Biochemist: What surface does this nanobody cover on its target, a bacterial DUF2241 domain-containing protein?

The target: MAGISDLNVLLAGLRPEPDPIRYGFVTGPAARLDPIAGQALMRFVEAEGVTLILPFDDALAAGLEPIFPCRRITLAIHSSLEAVGFIARVAAVLAAEGIGCNPVAGYFHDHVFVPEDRLGDALAALKALARASGREFD

The starting nanobody: DVQLVESGGGVVQPGGSLRLSCVASGYTISDLVLGWYRQAPGKEREKVAHIYLSGTTGYADSAKGRFTISRDESKNTVYLQMNSLRPEDTAAYYCRAFGVLLLREYWGQGTLVTVSS

In silico complex, binder last:
Amino acid sequence: MAGISDLNVLLAGLRPEPDPIRYGFVTGPAARLDPIAGQALMRFVEAEGVTLILPFDDALAAGLEPIFPCRRITLAIHSSLEAVGFIARVAAVLAAEGIGCNPVAGYFHDHVFVPEDRLGDALAALKALARASGREFD
Amino acid sequence: DVQLVESGGGVVQPGGSLRLSCVASGYTISDLVLGWYRQAPGKEREKVAHIYLSGTTGYADSAKGRFTISRDESKNTVYLQMNSLRPEDTAAYYCRAFGVLLLREYWGQGTLVTVSS
């Protein structure tokens, strides 16, 4: 099933769904991280090493040094990887609230990771974007 | 699109109070990130207070404990209650809105506050 590319449809149908789990970011050599990588939401290779997004407490229990305690918000609408402007609009609204947008593009959905103490502000901003988009167009 | 009209400025003695109002038109303030800024003569414009879409508020250090930002959605209005005013609060005060739909900021024309004995 193909994802949605129409920006107005994406924004009006934006449904932010928070994950109850607290996550964190870790980095290290692949040899250190690969044993736990199957538990990660994201594995990404950088010049400095591998980045994982893991449940914060799982990272601690594994003897890793997680940073940026955060919450995942899934944008539940099925967005096409070819969509133009969707994540840019999401990032701009979060920025207006002083929240950095830390996105991960999944096959079906975009996800954003926000500081755990800003979850309420982030959800309100994304819901306002959806409401305004549905009302405006006309 | 969004128009902002401030009112409530004036001349007041140190220790006094003023309440600034900013009426928005063109959009509901529930879709606007709102704030108050000020600019004293010869200085850069600085943030005084903000109210996020969630209702979460924040203040500059110079305003904490003395100023309160609030909004009334039924009147499409944002307020700045300024108590215990000091001569250094003398400035032009500006209402700012950021519209989430068009990703644009909007400014009012400003209202003057003078704190002098």
């Amino acid at each position: 099933m193909a994802g949605i590319s129409d920006l107005n449809v994406l924004l009006a149908g934006l449904r932010p769904e928070p994950d109850p789990i607290r996550y964190g970011f870790v980095t290290g050599p692949a040899a250190r991280l690969d044993p736990i990588a199957g538990q990660a939401l994201m594995r990404f290779v950088e010049a400095e090493g591998v980045t994982l997004i893991l449940p914060f407490d799982d990272a601690l229990a594994a003897g890793l040094e997680p940073i940026f305690p955060c919450r995942r918000i899934t944008l539940a609408i099925h967005s096409s990887l070819e969509a133009v402007g969707f994540i840019a609009r999401v990032a701009a609204v979060l920025a207006a609230e002083g929240i950095g947008c830390n996105p991960v593009a999944g096959y079906f959905h975009d996800h954003v990771f926000v500081p755990e103490d800003r979850l309420g502000d982030a959800l309100a901003a994304l819901k306002a974007l959806a409401r305004a988009s549905g009302r405006e167009f006309d | 699109d969004v128009q902002l009209v401030e009112s409530g400025g004036g001349v007041v003695q140190p220790g006094g109070s003023l309440r600034l109002s900013c009426v928005a038109s063109g959009y509901t303030i529930s879709d606007l990130v709102l704030g108050w800024y000020r600019q004293a003569p010869g200085k850069e414009r600085e943030k005084v207070a903000h109210i996020y879409l969630s209702g979460t508020t924040g203040y500059a250090d110079s305003a904490k404990g003395r100023f309160t930002i609030s909004r009334d959605e039924s009147k499409n209005t944002v307020y700045l209650q300024m108590n215990s005013l000091r001569p250094e609060d003398t400035a032009a005060y500006y209402c700012r809105a950021f519209g989430v739909l068009l990703l644009r900021e909007y400014w009012g024309q400003g209202t003057l506050v003078t704190v002098s004995s």

Structural biologist: A mostly helical patch, though the starting design has no reliable placement there. Every structure and outcome here is computed, and none is measured experimentally. Numbering runs sequentially along each chain, without an antibody scheme.

Biochemist: Take the binder swaps Ser54Asp in CDR2, with Val100Ile and Leu103Ile in CDR3. Keep or toss?

Structural biologist: Toss; predicted binding worsens. They add a negative charge and reshape two hydrophobic side chains, but neither version docks convincingly, so contacts cannot say why.

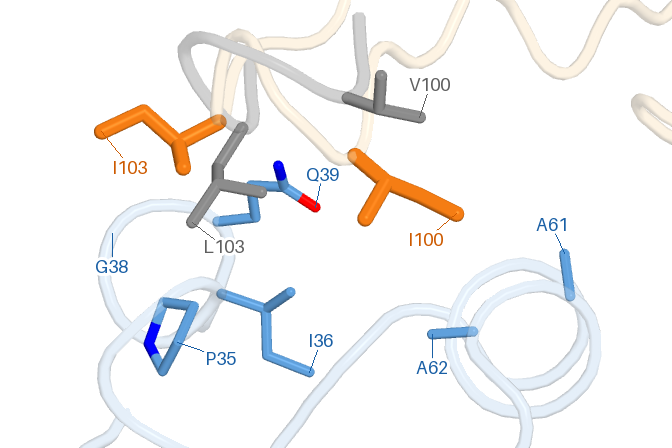
Val100Ile and Leu103Ile near target Ile36 and Gln39, with the old binder overlaid on the new pose, old side chains gray, new ones orange and target residues blue. These views use one predicted model apiece and draw its polar contacts as dashes; the text goes by what most predictions agree on, which may be fewer bonds.

Biochemist: Do Ser30Thr in CDR1 and Leu101Pro in CDR3 make the binder less effective?

Structural biologist: Yes, less effective than the start, by prediction. Proline restricts the backbone and removes a hydrogen-bond donor, but without a trustworthy pose its role is a guess.

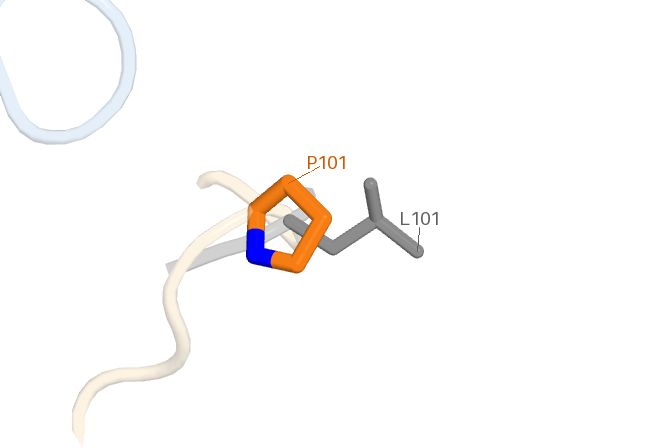
Leu101Pro, with the old binder overlaid on the new pose and no target residue close enough to draw.

Biochemist: What would you expect from Tyr27Arg and Asp31Arg in CDR1, plus Leu101Pro?

Structural biologist: Likely weaker binding. CDR1 becomes much more positive, and the nanobody still finds no definite site.

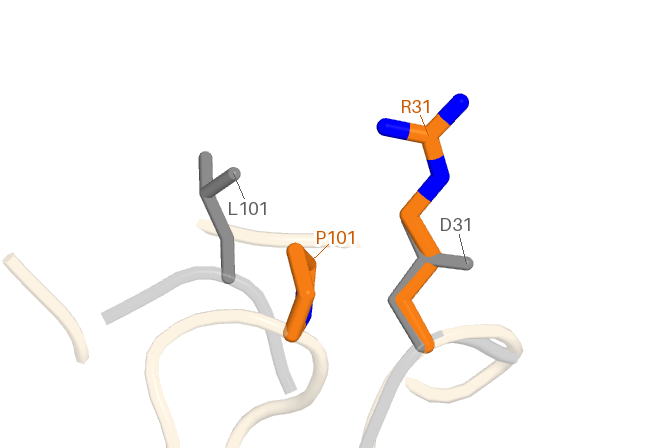
Leu101Pro and Asp31Arg, with the old binder overlaid on the new pose and no target residue within drawing range.

Biochemist: Do Thr28Trp, Leu53Arg and Leu101Phe, one in each CDR, tighten or loosen the modelled complex?

Structural biologist: They loosen it. All three add bulk, but the placement is too uncertain to identify a clash.

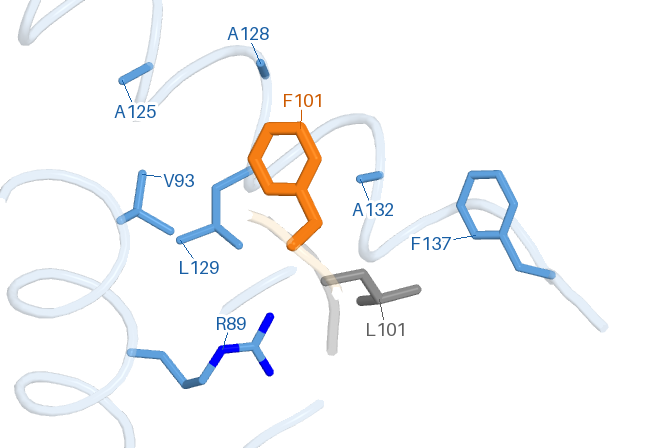
Leu101Phe with target Arg89, Val93, Leu129 and Phe137.

Biochemist: Tyr27Pro, Tyr52Lys in CDR2, and Leu101Ala: keep or toss?

Structural biologist: Toss; computed binding falls below the start. Two aromatic rings and most of a leucine side chain go, and no dependable interface appears.

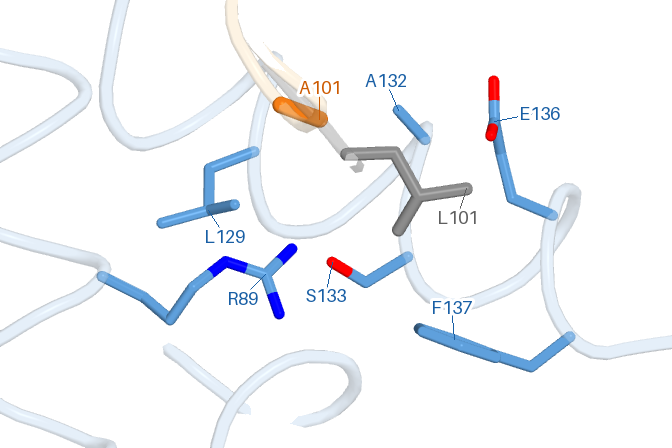
Leu101Ala with target Arg89, Leu129, Ala132 and Glu136.

Biochemist: Do Ser54Arg and Leu101Met make it less effective?

Structural biologist: Yes, in the prediction. Methionine stays hydrophobic, while arginine replaces a small hydroxyl group with a long, charged chain. Their contacts remain unresolved.

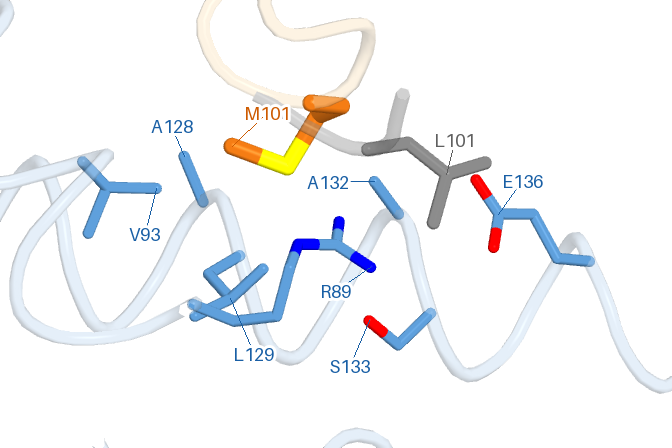
Leu101Met with target Arg89, Val93, Leu129 and Ala132.

Biochemist: What would you expect from Thr56Ser in CDR2 with Leu103Asp?

Structural biologist: Probably weaker binding. One removes a methyl group and the other makes a hydrophobic position acidic; the model cannot place either securely.

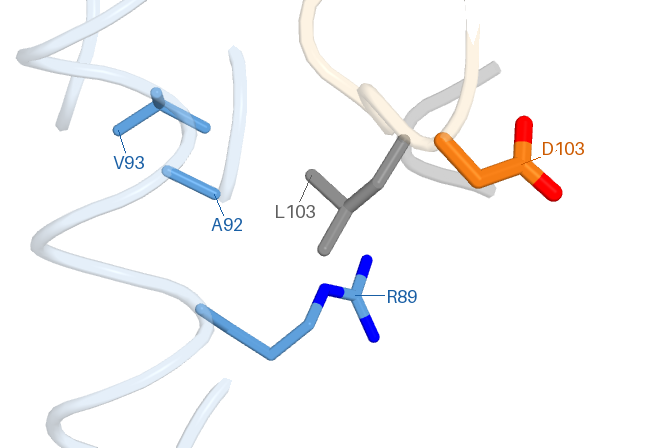
Leu103Asp with target Arg89, Ala92 and Val93.

Biochemist: Do Val33Ile in CDR1, with Phe98Tyr and Leu103Gln in CDR3, tighten or loosen the complex?

Structural biologist: They loosen it in the model. CDR3 becomes more polar, but there are no reliable contacts to compare.

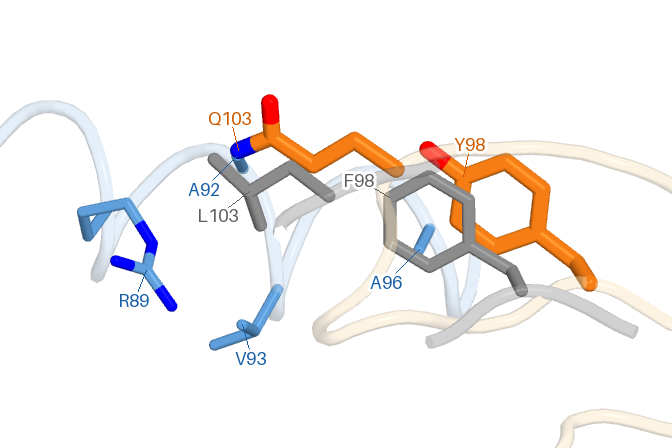
Leu103Gln and Phe98Tyr with target Arg89, Ala92, Val93 and Ala96.

Biochemist: Ser30Pro and Thr56Val: keep or toss?

Structural biologist: Toss; binding is predicted to worsen. Each removes a hydroxyl, though the unsettled pose leaves it unclear whether that matters.

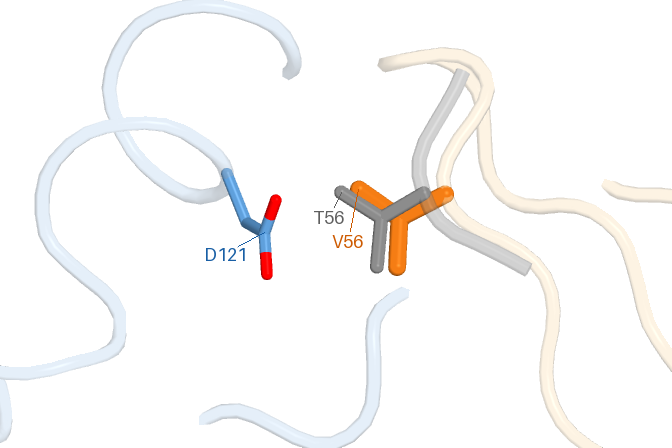
Thr56Val with target Asp121.

Biochemist: Do Tyr52Leu and Ser54Pro make it less effective?

Structural biologist: Yes, as computed. CDR2 loses hydrogen-bonding groups and probably stiffens, and the docking stays ambiguous.

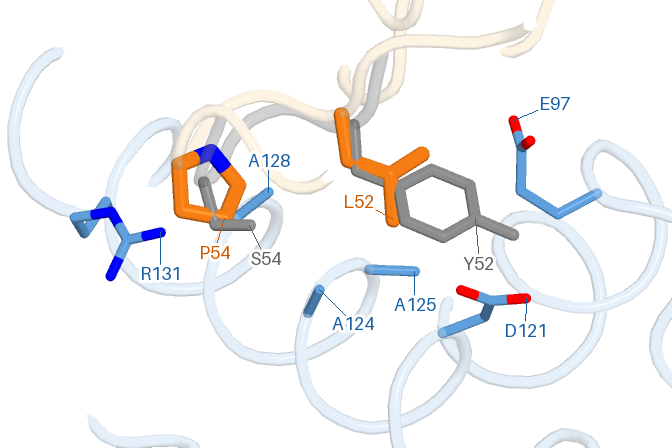
Tyr52Leu and Ser54Pro near target Glu97, Asp121 and Ala124, with the old binder overlaid on the new pose.

Biochemist: What would you expect from Leu53Phe and Ser54Leu?

Structural biologist: Likely weaker binding than the start, which is still the best design so far. A bulkier, greasier CDR2 yields no credible pose.

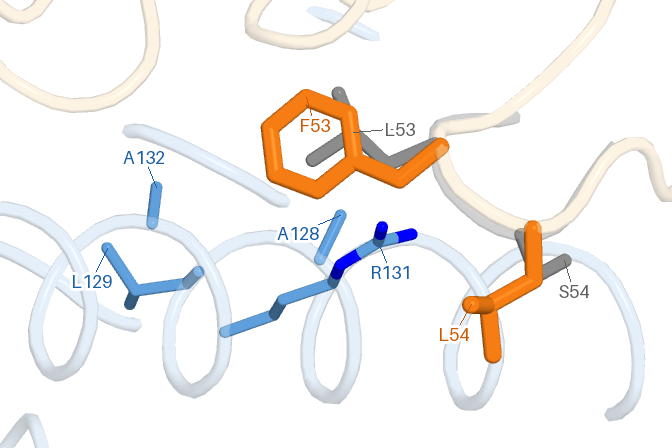
Leu53Phe and Ser54Leu near target Ala128, Leu129, Arg131 and Ala132, with the old binder overlaid on the new pose.

Biochemist: Do Val33Ile, Tyr52Arg and Leu103Gln tighten or loosen the complex?

Structural biologist: They tighten the modelled complex greatly, and all three carry forward in the new best design so far. There is now a well-defined pose. The binder's Ile33 rests against target Ala96 and Glu97. Its Arg52 lies along Glu97 and forms a salt bridge with target Asp121, despite the like charge of target Arg118 nearby. Its Gln103 leans on target Arg89 and hydrogen-bonds to both its backbone and side chain, which a leucine side chain cannot do.

Val33Ile and Leu103Gln fared worse alongside Phe98Tyr, so I suspect arginine's fit to this acidic spot matters, though no variant isolates it. Positive charge at 52 is no guarantee, given the earlier variant containing lysine there.

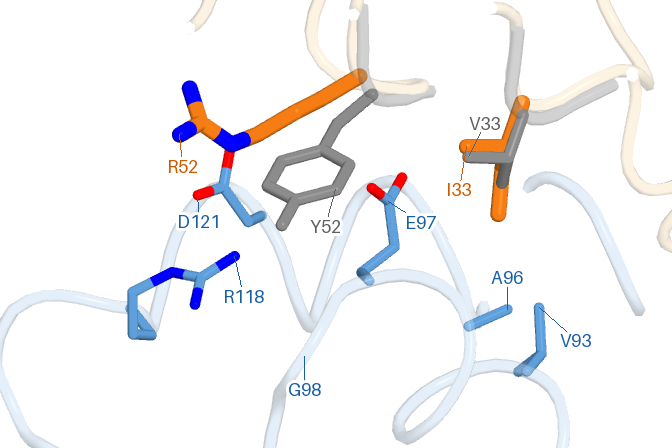
Tyr52Arg and Val33Ile with target Ala96, Glu97, Arg118 and Asp121.

Biochemist: On that design, Ser54Gly and Leu102Gly in CDR3: keep or toss?

Structural biologist: Toss; predicted binding worsens sharply, and the defined pose is lost. The binder's Ser54 hydrogen-bonds to target Asp121, and glycine has no hydroxyl to offer. Leu102 makes no consistent target contact, but glycine there might leave CDR3 too flexible. Either swap could be responsible.

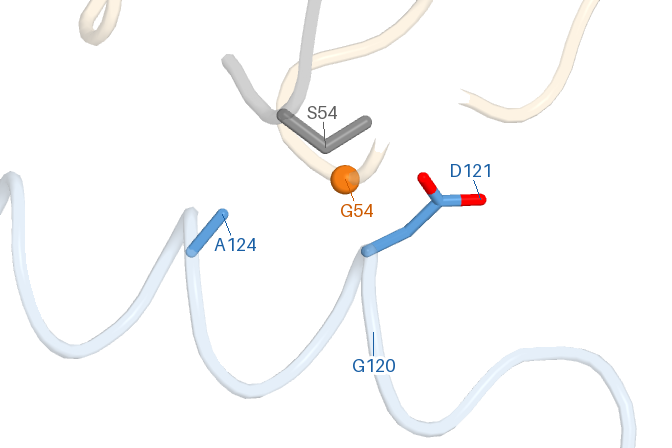
Ser54Gly with target Gly120, Asp121 and Ala124.

Biochemist: Do Ser30His and Thr56Ser make it less effective?

Structural biologist: No; it is predicted to be about equally effective, and neither swap is kept. Where the binder's Ser30 only grazes target Arg131, histidine reaches it and forms a hydrogen bond. But position 56 goes from hydrogen-bonding with target Asp121 to just brushing it, and binder Leu101 loses contact with target Ser133. The gains and losses may cancel.

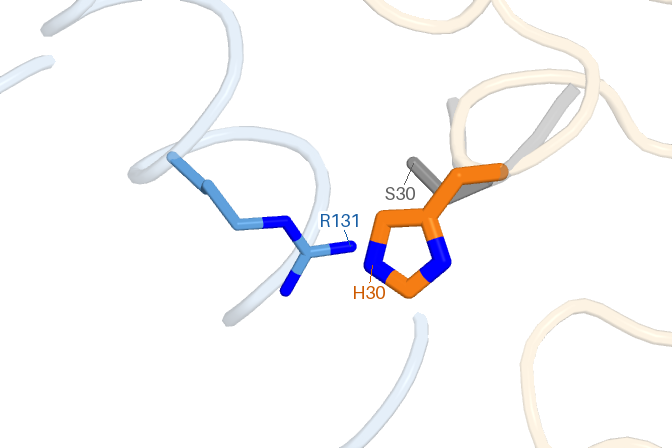
Ser30His with target Arg131.

Biochemist: What would you expect from Arg52Phe and Gln103Pro?

Structural biologist: Much weaker binding, probably, and the model can no longer place the nanobody. Phenylalanine cannot replace the salt bridge to target Asp121, nor proline the glutamine's hydrogen bonds to target Arg89. That suggests these polar links matter, without separating their contributions.

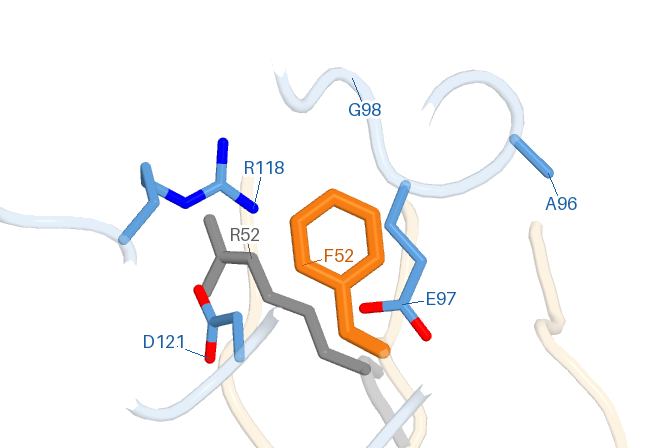
Arg52Phe with target Ala96, Glu97, Arg118 and Asp121.

Biochemist: Do Thr56Ser and Phe98Trp tighten or loosen the complex?

Structural biologist: They tighten it in the model, and both are kept. The binder's Phe98 touches only target Ala96, whereas tryptophan spreads over Ala92, Val93 and Ala96. Small side chains on a helix plausibly leave room for a broad ring. Ser56 retains threonine's hydrogen bond to target Asp121, although Leu101 again loses Ser133. Since Thr56Ser brought no gain alongside Ser30His, tryptophan is the likelier contributor, but it never appears alone.

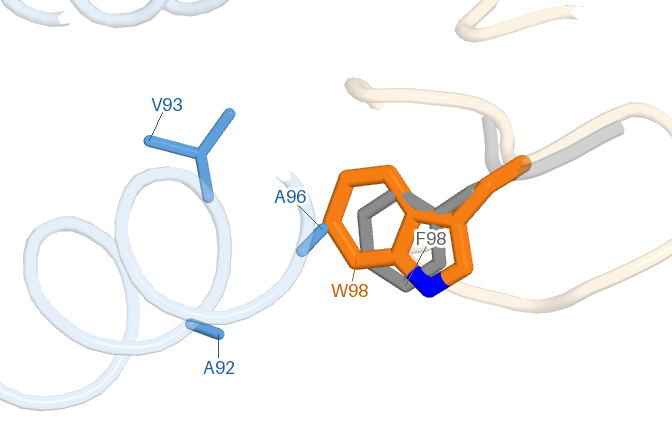
Phe98Trp with target Ala92, Val93 and Ala96.

Biochemist: Which design is best overall?

Structural biologist: That one, carrying Val33Ile, Tyr52Arg, Thr56Ser, Phe98Trp and Leu103Gln. It is predicted to bind far better than the start, with a confidently modelled interface.

Its sequence: DVQLVESGGGVVQPGGSLRLSCVASGYTISDLILGWYRQAPGKEREKVAHIRLSGSTGYADSAKGRFTISRDESKNTVYLQMNSLRPEDTAAYYCRAWGVLLQREYWGQGTLVTVSS

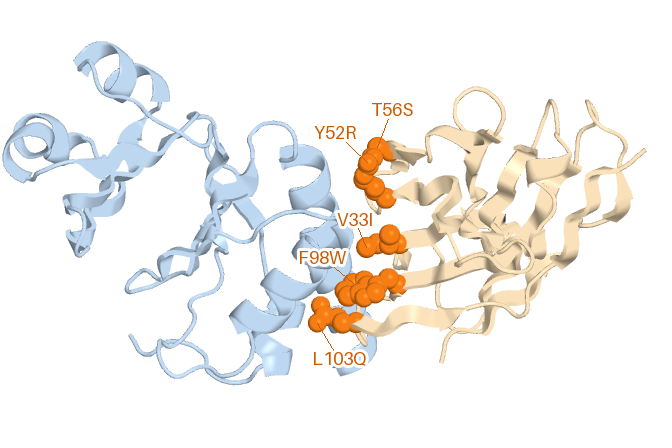
The whole final complex, with the target pale blue, the binder pale orange and side chains that differ from the start as orange spheres.

Biochemist: So what does this target want from a binder?

Structural biologist: The predictions favor hydrophobic cover for its alanine-rich helices. Binder Trp98 spans target Ala92, Val93 and Ala96, with Ile33 against Ala96 and Glu97. Binder Leu53 covers target Ala124, Ala125 and Ala128; Val100 meets Val93, Ala128 and Leu129; and Leu101 meets Ala132 and Glu136.

They also favor polar partners for the surrounding charges. Small hydroxyl side chains at binder 54 and 56 hydrogen-bond to target Asp121, Gln103 engages Arg89, and Asp31 forms a salt bridge with Arg135. The backbones of binder Leu53 and Leu101 hydrogen-bond to target Glu97 and Arg89, respectively. Binder Arg52 lies against Glu97, though its salt bridge to Asp121 is absent from the final model, so that link may not be essential.

Avoid glycines at 54 and 102 together, or phenylalanine at 52 with proline at 103, since each pair erases the predicted pose. And judge the whole interface, because a new contact, like histidine's with target Arg131, need not improve predicted binding when others slip.